# Fitting a nanobody to a bacterial RNA-binding protein

A protein surface that mixes greasy and charged side chains poses a chemical problem: a binder has to cover the nonpolar parts without cutting polar groups off from water and leaving them unpaired. The site here, on an RNA-binding protein from a Eubacteriales bacterium, sets leucines, valines and prolines beside glutamate and lysine.

The target, possibly one domain of the full protein: MNEPAIGAICVSRAGRDKGRAFVIVGISDEQHVLLCDGETRKLSRPKKKKLMHCRVEPRRADEIGRRVTEEKPLLDADVKKALNALGYNVYSNN

The starting nanobody: DVQLQESGGGLVQAGGSLRLSCAASGSTFGAYIVGWWRQAPGKEREFVARIFGGISTYLADSVKGRFTISIDSAENTLALQMNRLKPEDTAVYYCFAVGDEKYWGQGTQVTVSS

Here is the predicted structure of the unmutated complex.
């Protein structure tokens, strides 16, 4: 059972972005999180999504979470790279 | 090369209102944090308000219920609506943004007289 916190990763369960991974970059309220993948959902316009529509992963993007919490400089590319480095949102090459 | 420019400061009587604006010379309001700090003479800079991710607003307890922060993305401007102003609100107000770096404006003076 993985806790939804800033820096946690979630995979969408439904909708157009089903199966896509995001970093939680904000907690909007008890039922909603703010999601960023550095690509389709950027830091400046993250997706507000119901937590029930997310699978919270055991893997985390801790450095991204720390920078958000500390209000440090952060780029969309940093978020994308962190997810890709953990195997999320990458193409399968054949 | 990003520059932030505040406007809207001035002298106002207690109980009055002012609206501060901050314009960016770039896409600074694509930054994930934008907001306002203030500094009274002889005091440390104090947080006033910020917007996270364009939608989550946070205000300091001292201004909650009196100040409102907003972004006009079409105009690429950040605003601070200040109502029921008190002498204690007298300060230089700074716009700030956090994206690829931290950026600060030069400040605009707000003076609230009794």
């Amino acid at each position: 059972m993985n806790e939804p916190a800033i820096g946690a990763i979630c995979v969408s369960r439904a909708g157009r972005d089903k199966g896509r991974a995001f970093v939680i970059v904000g907690i909007s309220d008890e039922q909603h999180v703010l999601l960023c993948d550095g690509e389709t959902r950027k830091l400046s316009r993250p997706k507000k999504k119901k937590l029930m529509h997310c699978r919270v992963e055991p893997r985390r993007a801790d450095e991204i979470g720390r920078r958000v919490t500390e209000e440090k400089p952060l780029l969309d590319a940093d978020v994308k790279k962190a997810l890709n480095a953990l195997g999320y949102n990458v193409y399968s090459n054949n | 090369d990003v520059q932030l420019q505040e406007s809207g400061g001035g002298l106002v009587q207690a109980g009055g209102s002012l609206r501060l604006s901050c314009a960016a010379s770039g896409s600074t309001f694509g930054a994930y944090i934008v907001g306002w700090w203030r500094q009274a003479p002889g005091k440390e800079r104090e947080f006033v308000a910020r917007i996270f991710g364009g939608i989550s607003t946070y205000l300091a307890d001292s201004v909650k219920g009196r100040f409102t922060i907003s972004i006009d993305s079409a105009e690429n401007t950040l605003a601070l609506q200040m109502n029921r102003l008190k002498p204690e609100d007298t300060a230089v107000y700074y716009c700030f943004a956090v994206g690829d770096e931290k950026y600060w404006g030069q400040g605009t003076q707000v003076t609230v007289s009794s």

All structures and binding effects here are model predictions, not experimental measurements. Residues are numbered sequentially along each chain, without an antibody numbering scheme. A script makes each candidate by mutating the parent, the best nanobody so far, in its binding loops (CDR1, CDR2 and CDR3).

1. What do R50T and G99K do? In CDR2, R50 forms a salt bridge with target E71, while G99 in CDR3 makes a backbone-to-backbone hydrogen bond with target L74. Predicted binding is far weaker, and no reliable pose emerges. Losing the charge pair could be responsible, as could crowding the backbone bond.

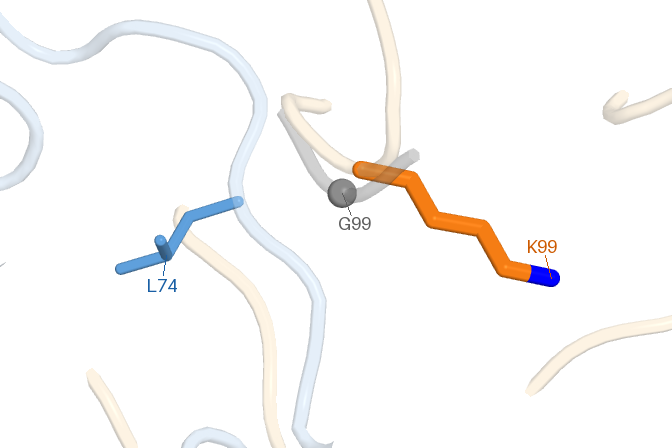
G99K overlaid on the parent's pose near target L74, with the old side chain in gray, the new in orange and the target in blue. Only one of the repeated predictions is pictured each time, with dashes for its possible hydrogen bonds; some don't hold up in repeat predictions, and the text doesn't count them.

2. How about S56W and D100I? S56 in CDR2 only grazes target L34, and D100 in CDR3 brushes target P73, L74 and L75. Computed binding goes down sharply. The nanobody cannot be placed with confidence, so poor accommodation of the bulkier side chains is only a guess.

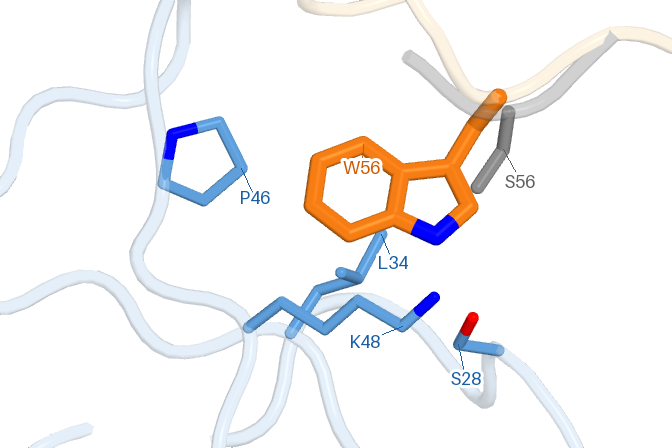
S56W overlaid on the parent's pose, with target S28, L34, P46 and K48.

3. What happens with S56L and Y58N in CDR2? S56 skims target L34, and Y58 has no lasting target contact. Predicted affinity increases, and this candidate becomes the parent. L56 rests against target S28 and L34 while N58 stays uninvolved, so added nonpolar packing is the likelier cause.

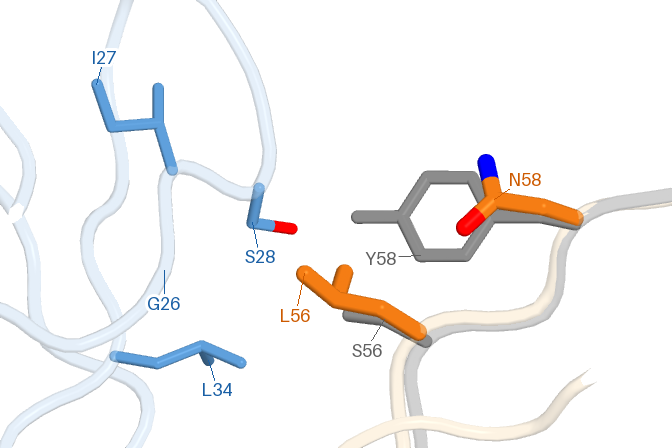
S56L and Y58N, with target G26, I27, S28 and L34.

4. Do G53A and E101S change anything? G53 in CDR2 lightly touches target residues L43 through P46, and E101 in CDR3 grazes target P73. The candidate is predicted to bind worse. A53 packs against target P46 and S101 stays marginal, but binder R50 loses its packing on target E71. The added methyl may shift the loop, though either mutation could be responsible.

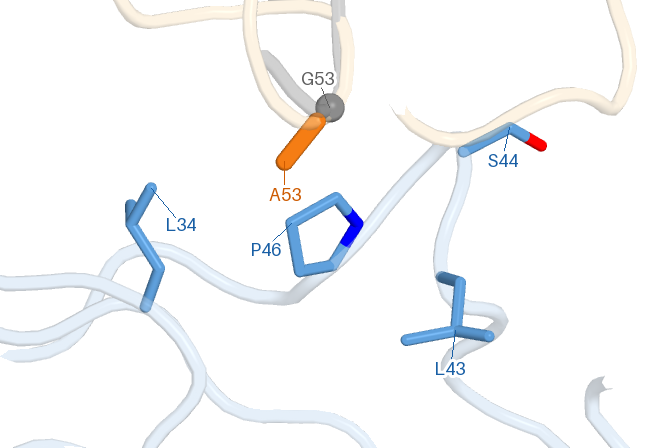
G53A beside target L34, L43, S44 and P46.

5. What follows from L56Q and D100E? L56 lies against target S28 and L34, while D100 barely reaches target P73 through L75. Predicted binding is weaker. Q56 still meets L34 and hydrogen-bonds to the target's I27 backbone, and E100 packs against L75, but binder K102 loses its packing on P73. The new bond may not repay the cost of taking a polar amide out of water.

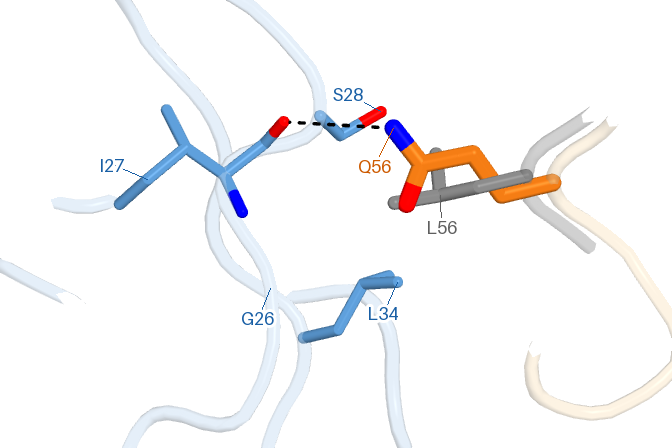
L56Q beside target G26, I27, S28 and L34.

6. How do Y32F, N58I and D100S fare together? Y32 in CDR1 nestles against target L43, V68 and L74 and hydrogen-bonds to the K72 backbone. Binder N58 has no steady contact, and D100 only faint ones. Computed binding goes down. F32 keeps L43 and L74 but loses V68 and the hydrogen bond, and binder V98 and K102 stop packing against target P73. With I58 and S100 adding no contacts, these losses probably go uncompensated.

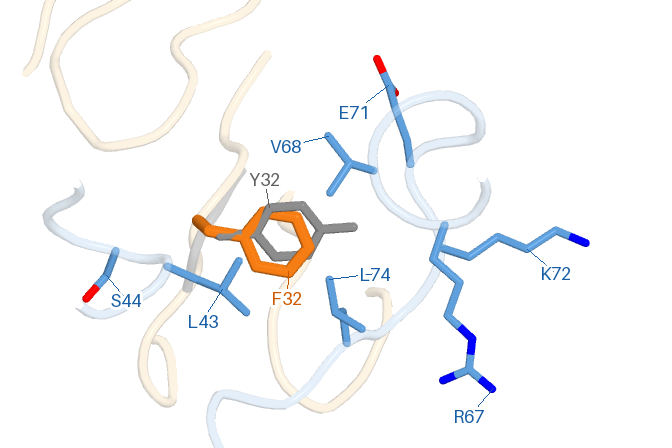
Y32F among target residues including L43, V68, K72 and L74.

7. What comes of I33N, V98Y and E101I? I33 in CDR1 leans on target E71, V98 in CDR3 sits against target K72 and P73, and E101 grazes P73. Predicted affinity decreases steeply, leaving no dependable pose. A polar side chain at 33 or a large ring at 98 might disturb the fit along this target loop.

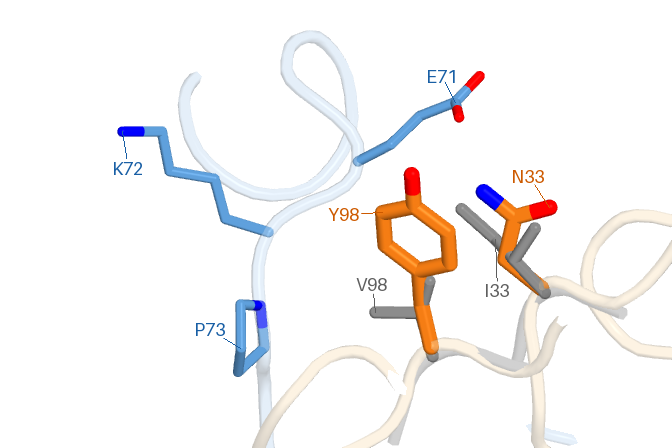
V98Y and I33N overlaid on the parent's pose, with target E71, K72 and P73.

8. Where do Y32N and G99L lead? Y32 covers target L43, V68 and L74 and bonds to the K72 backbone, while G99 pairs with the backbone of L74. This candidate is far inferior by the score, and its placement is uncertain. Plausibly, asparagine cannot replace a ring on a greasy patch, and leucine obstructs the close approach that glycine allows.

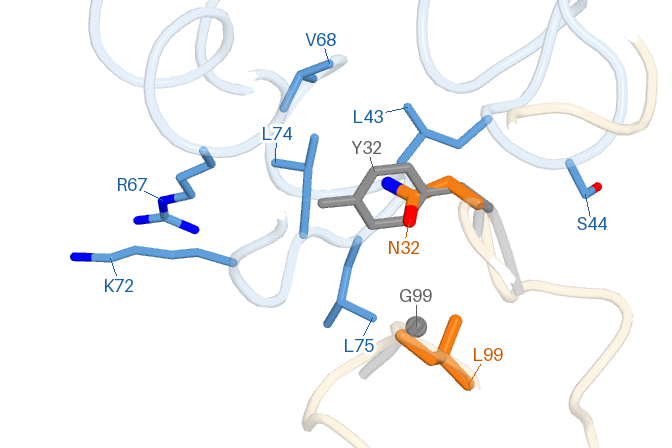
Y32N and G99L, with target L43, V68, K72, L74 and their neighbors.

9. What about G53N with G99F? G53 skirts target L43 through P46, and G99 supplies the backbone bond to target L74. Predicted binding is much weaker, with no trustworthy structure to inspect. Another large side chain at 99 suggests crowding there, although G53N may contribute.

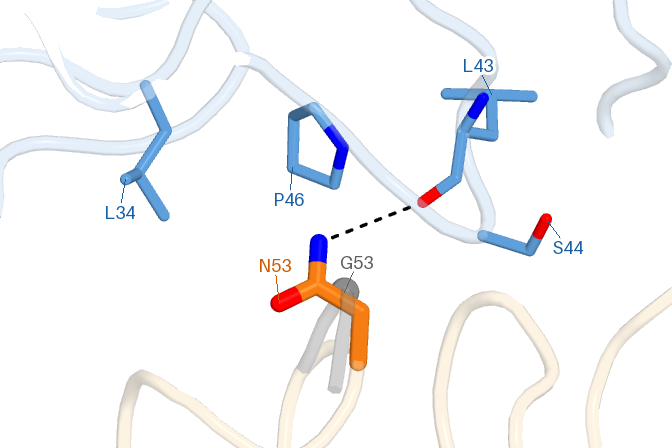
G53N near target L34, L43, S44 and P46.

10. How does the design respond to G53P and K102R? G53 makes only light contact around target L43 through P46, while K102 in CDR3 rests on target P73. Computed binding goes down a long way, and the pose is unresolved. Proline may forbid a loop shape that glycine permits, but the arginine's effect cannot be separated out.

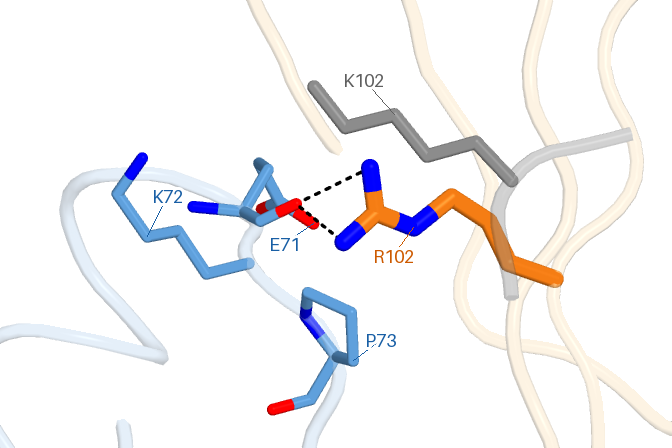
K102R with target E71, K72 and P73.

11. What do Y32F, I33M and D100S do as a set? Y32 contacts target L43, V68, L74 and the K72 backbone, I33 meets target E71, and D100 is peripheral. The candidate is predicted to bind better and becomes the parent. F32 retains L43 and L74, and M33 reaches both V68 and E71. The nanobody's framework W37 now packs against and hydrogen-bonds to E71, its F52 trades target L34 for P46, and its V98 loses P73. Candidate 6 shared Y32F and D100S, so flexible methionine covering V68 is the likely difference, though that candidate also carried N58I.

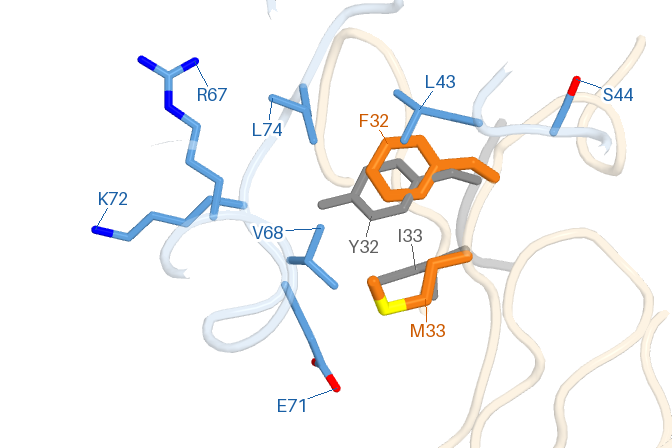
Y32F and I33M among target residues including L43, V68, E71 and L74.

12. What is the effect of F52Y and F96L? F52 in CDR2 sits on target V25, P46 and V68, and F96 in CDR3 lies against target E71. Predicted affinity decreases greatly. Both replacements make only glancing contact. Binder V98 gains target K72, but M33 loses V68, and E71 loses its hydrogen bond from W37 and packing from R50. A hydroxyl may suit the nonpolar patch poorly, and the smaller leucine may loosen the cluster around E71.

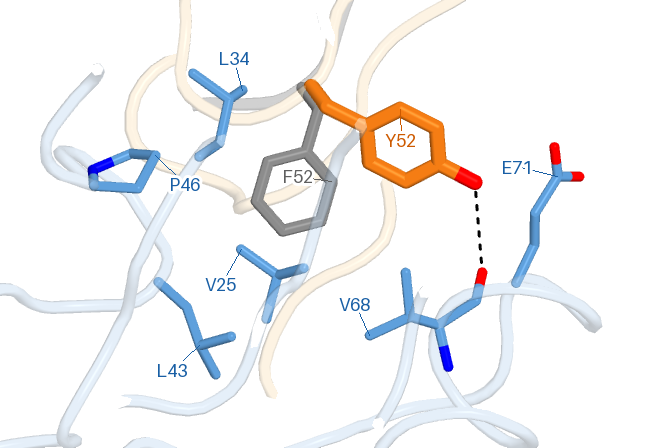
F52Y with target V25, L34, L43, P46, V68 and E71.

13. Do A31V and N58I matter? Neither A31 in CDR1 nor N58 in CDR2 touches the target consistently. Computed binding goes up, making this the parent. V31 just brushes target S44, I58 makes no steady contact, and binder F32 gains packing on S44. Binder K102 gives up target P73 and a hydrogen bond to the E71 backbone. CDR1 may have settled differently, but the contacts do not clearly explain the gain.

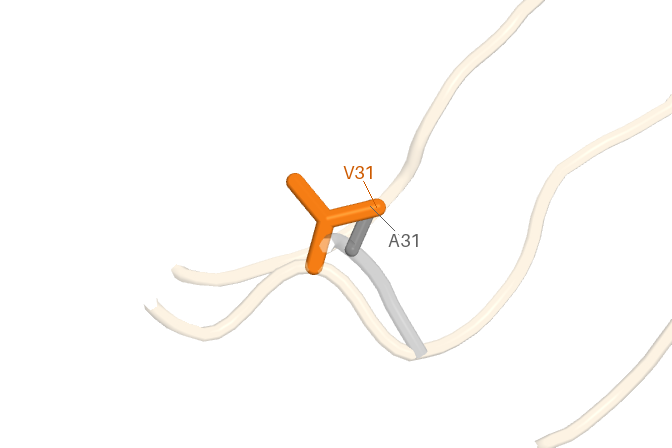
A31V, with no target residue near enough to draw.

14. How do V31I, F52L and G53S compare with the parent? V31 grazes target S44, F52 covers target V25, P46 and V68, and G53 skims target L43, S44 and P46. Predicted binding is about the same, so the parent stays. I31 remains marginal and L52 keeps only V25, while S53 hydrogen-bonds to the L43 backbone and packs against P46. Binder F32 loses S44, and L56 loses target S28. The serine's contacts may offset the lost packing.

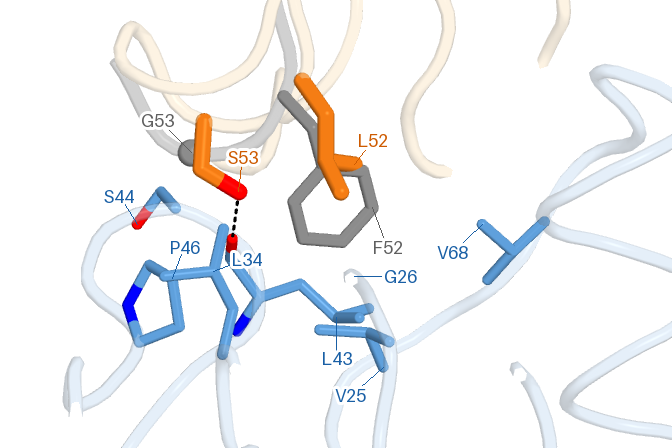
F52L and G53S among target residues including V25, L43, P46 and V68.

15. What happens with G99I and E101L? G99 holds the backbone bond to target L74, and E101 barely meets target P73. The candidate is predicted to bind far worse. The bond is gone, both new residues only graze the target, and binder F32, F52 and I55 lose packing on target S44, V68 and L34, respectively. This supports the inference that bulk at 99 holds the backbones apart.

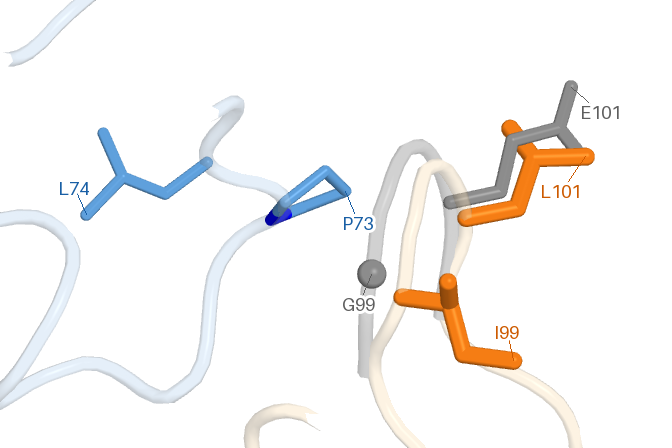
G99I and E101L with target P73 and L74.

16. What do F52L and G53S do without V31I? F52 packs against target V25, P46 and V68, and G53 lightly touches target L43, S44 and P46. Predicted affinity is essentially unchanged, and the parent is kept. L52 now merely brushes the target and binder F32 loses S44, but S53 again bonds to the L43 backbone, and both it and binder I55 meet P46. The same trade seems to be at work, and the match with candidate 14 suggests that V31I matters little.

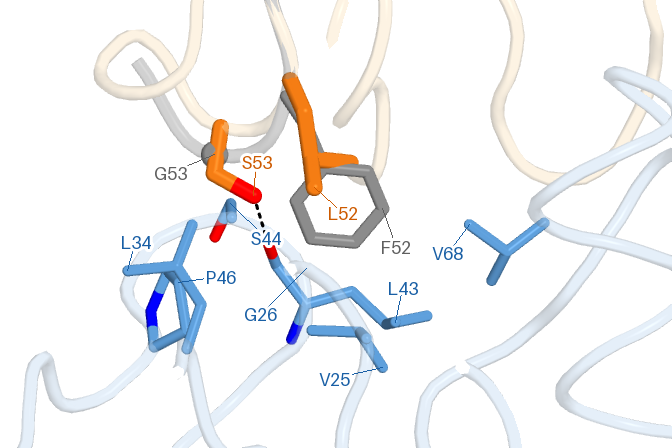
F52L and G53S with target V25, G26, L34, L43, P46 and their neighbors.

The best design overall is candidate 13, which carries A31V, Y32F, I33M, S56L, Y58I and D100S relative to the start. Its predicted binding is far stronger than the starting nanobody's, and its interface is modelled with confidence.

Its sequence: DVQLQESGGGLVQAGGSLRLSCAASGSTFGVFMVGWWRQAPGKEREFVARIFGGILTILADSVKGRFTISIDSAENTLALQMNRLKPEDTAVYYCFAVGSEKYWGQGTQVTVSS

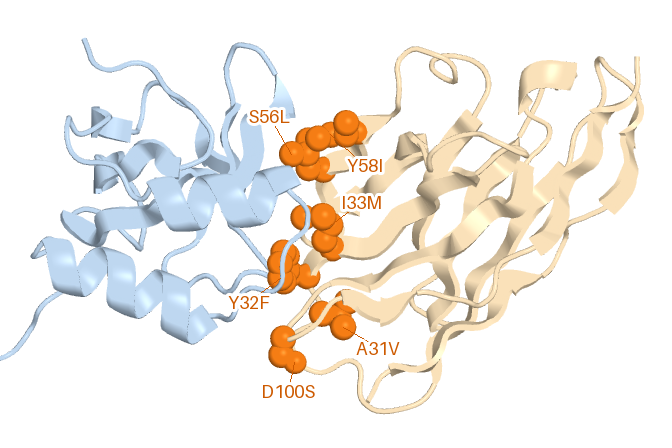
The final complex, with the target in pale blue, the nanobody in pale orange and side chains that differ from the start as orange spheres.

The predictions favor a binder that surrounds target E71 with partners: salt bridges from R50 and K102, a hydrogen bond from W37, and packing from M33, F96 and V98. Around that cluster they favor nonpolar side chains, with F32 on target L43 and L74, M33 reaching target V68, F52 on target V25, P46 and V68, and I55 and L56 on target L34. Phenylalanine at 32 comes out ahead only alongside M33, and leucine at 52 is tolerated with serine at 53.

They also favor keeping glycine at 99, where the binder's backbone meets that of target L74. Bulk there is the clearest thing to avoid, since every such candidate has much weaker predicted binding. Other warnings are less certain because the mutations come in groups: removing R50, putting asparagine at 32 or 33, placing alanine, asparagine or proline at 53, using tryptophan or glutamine at 56, and pairing tyrosine at 52 with leucine at 96.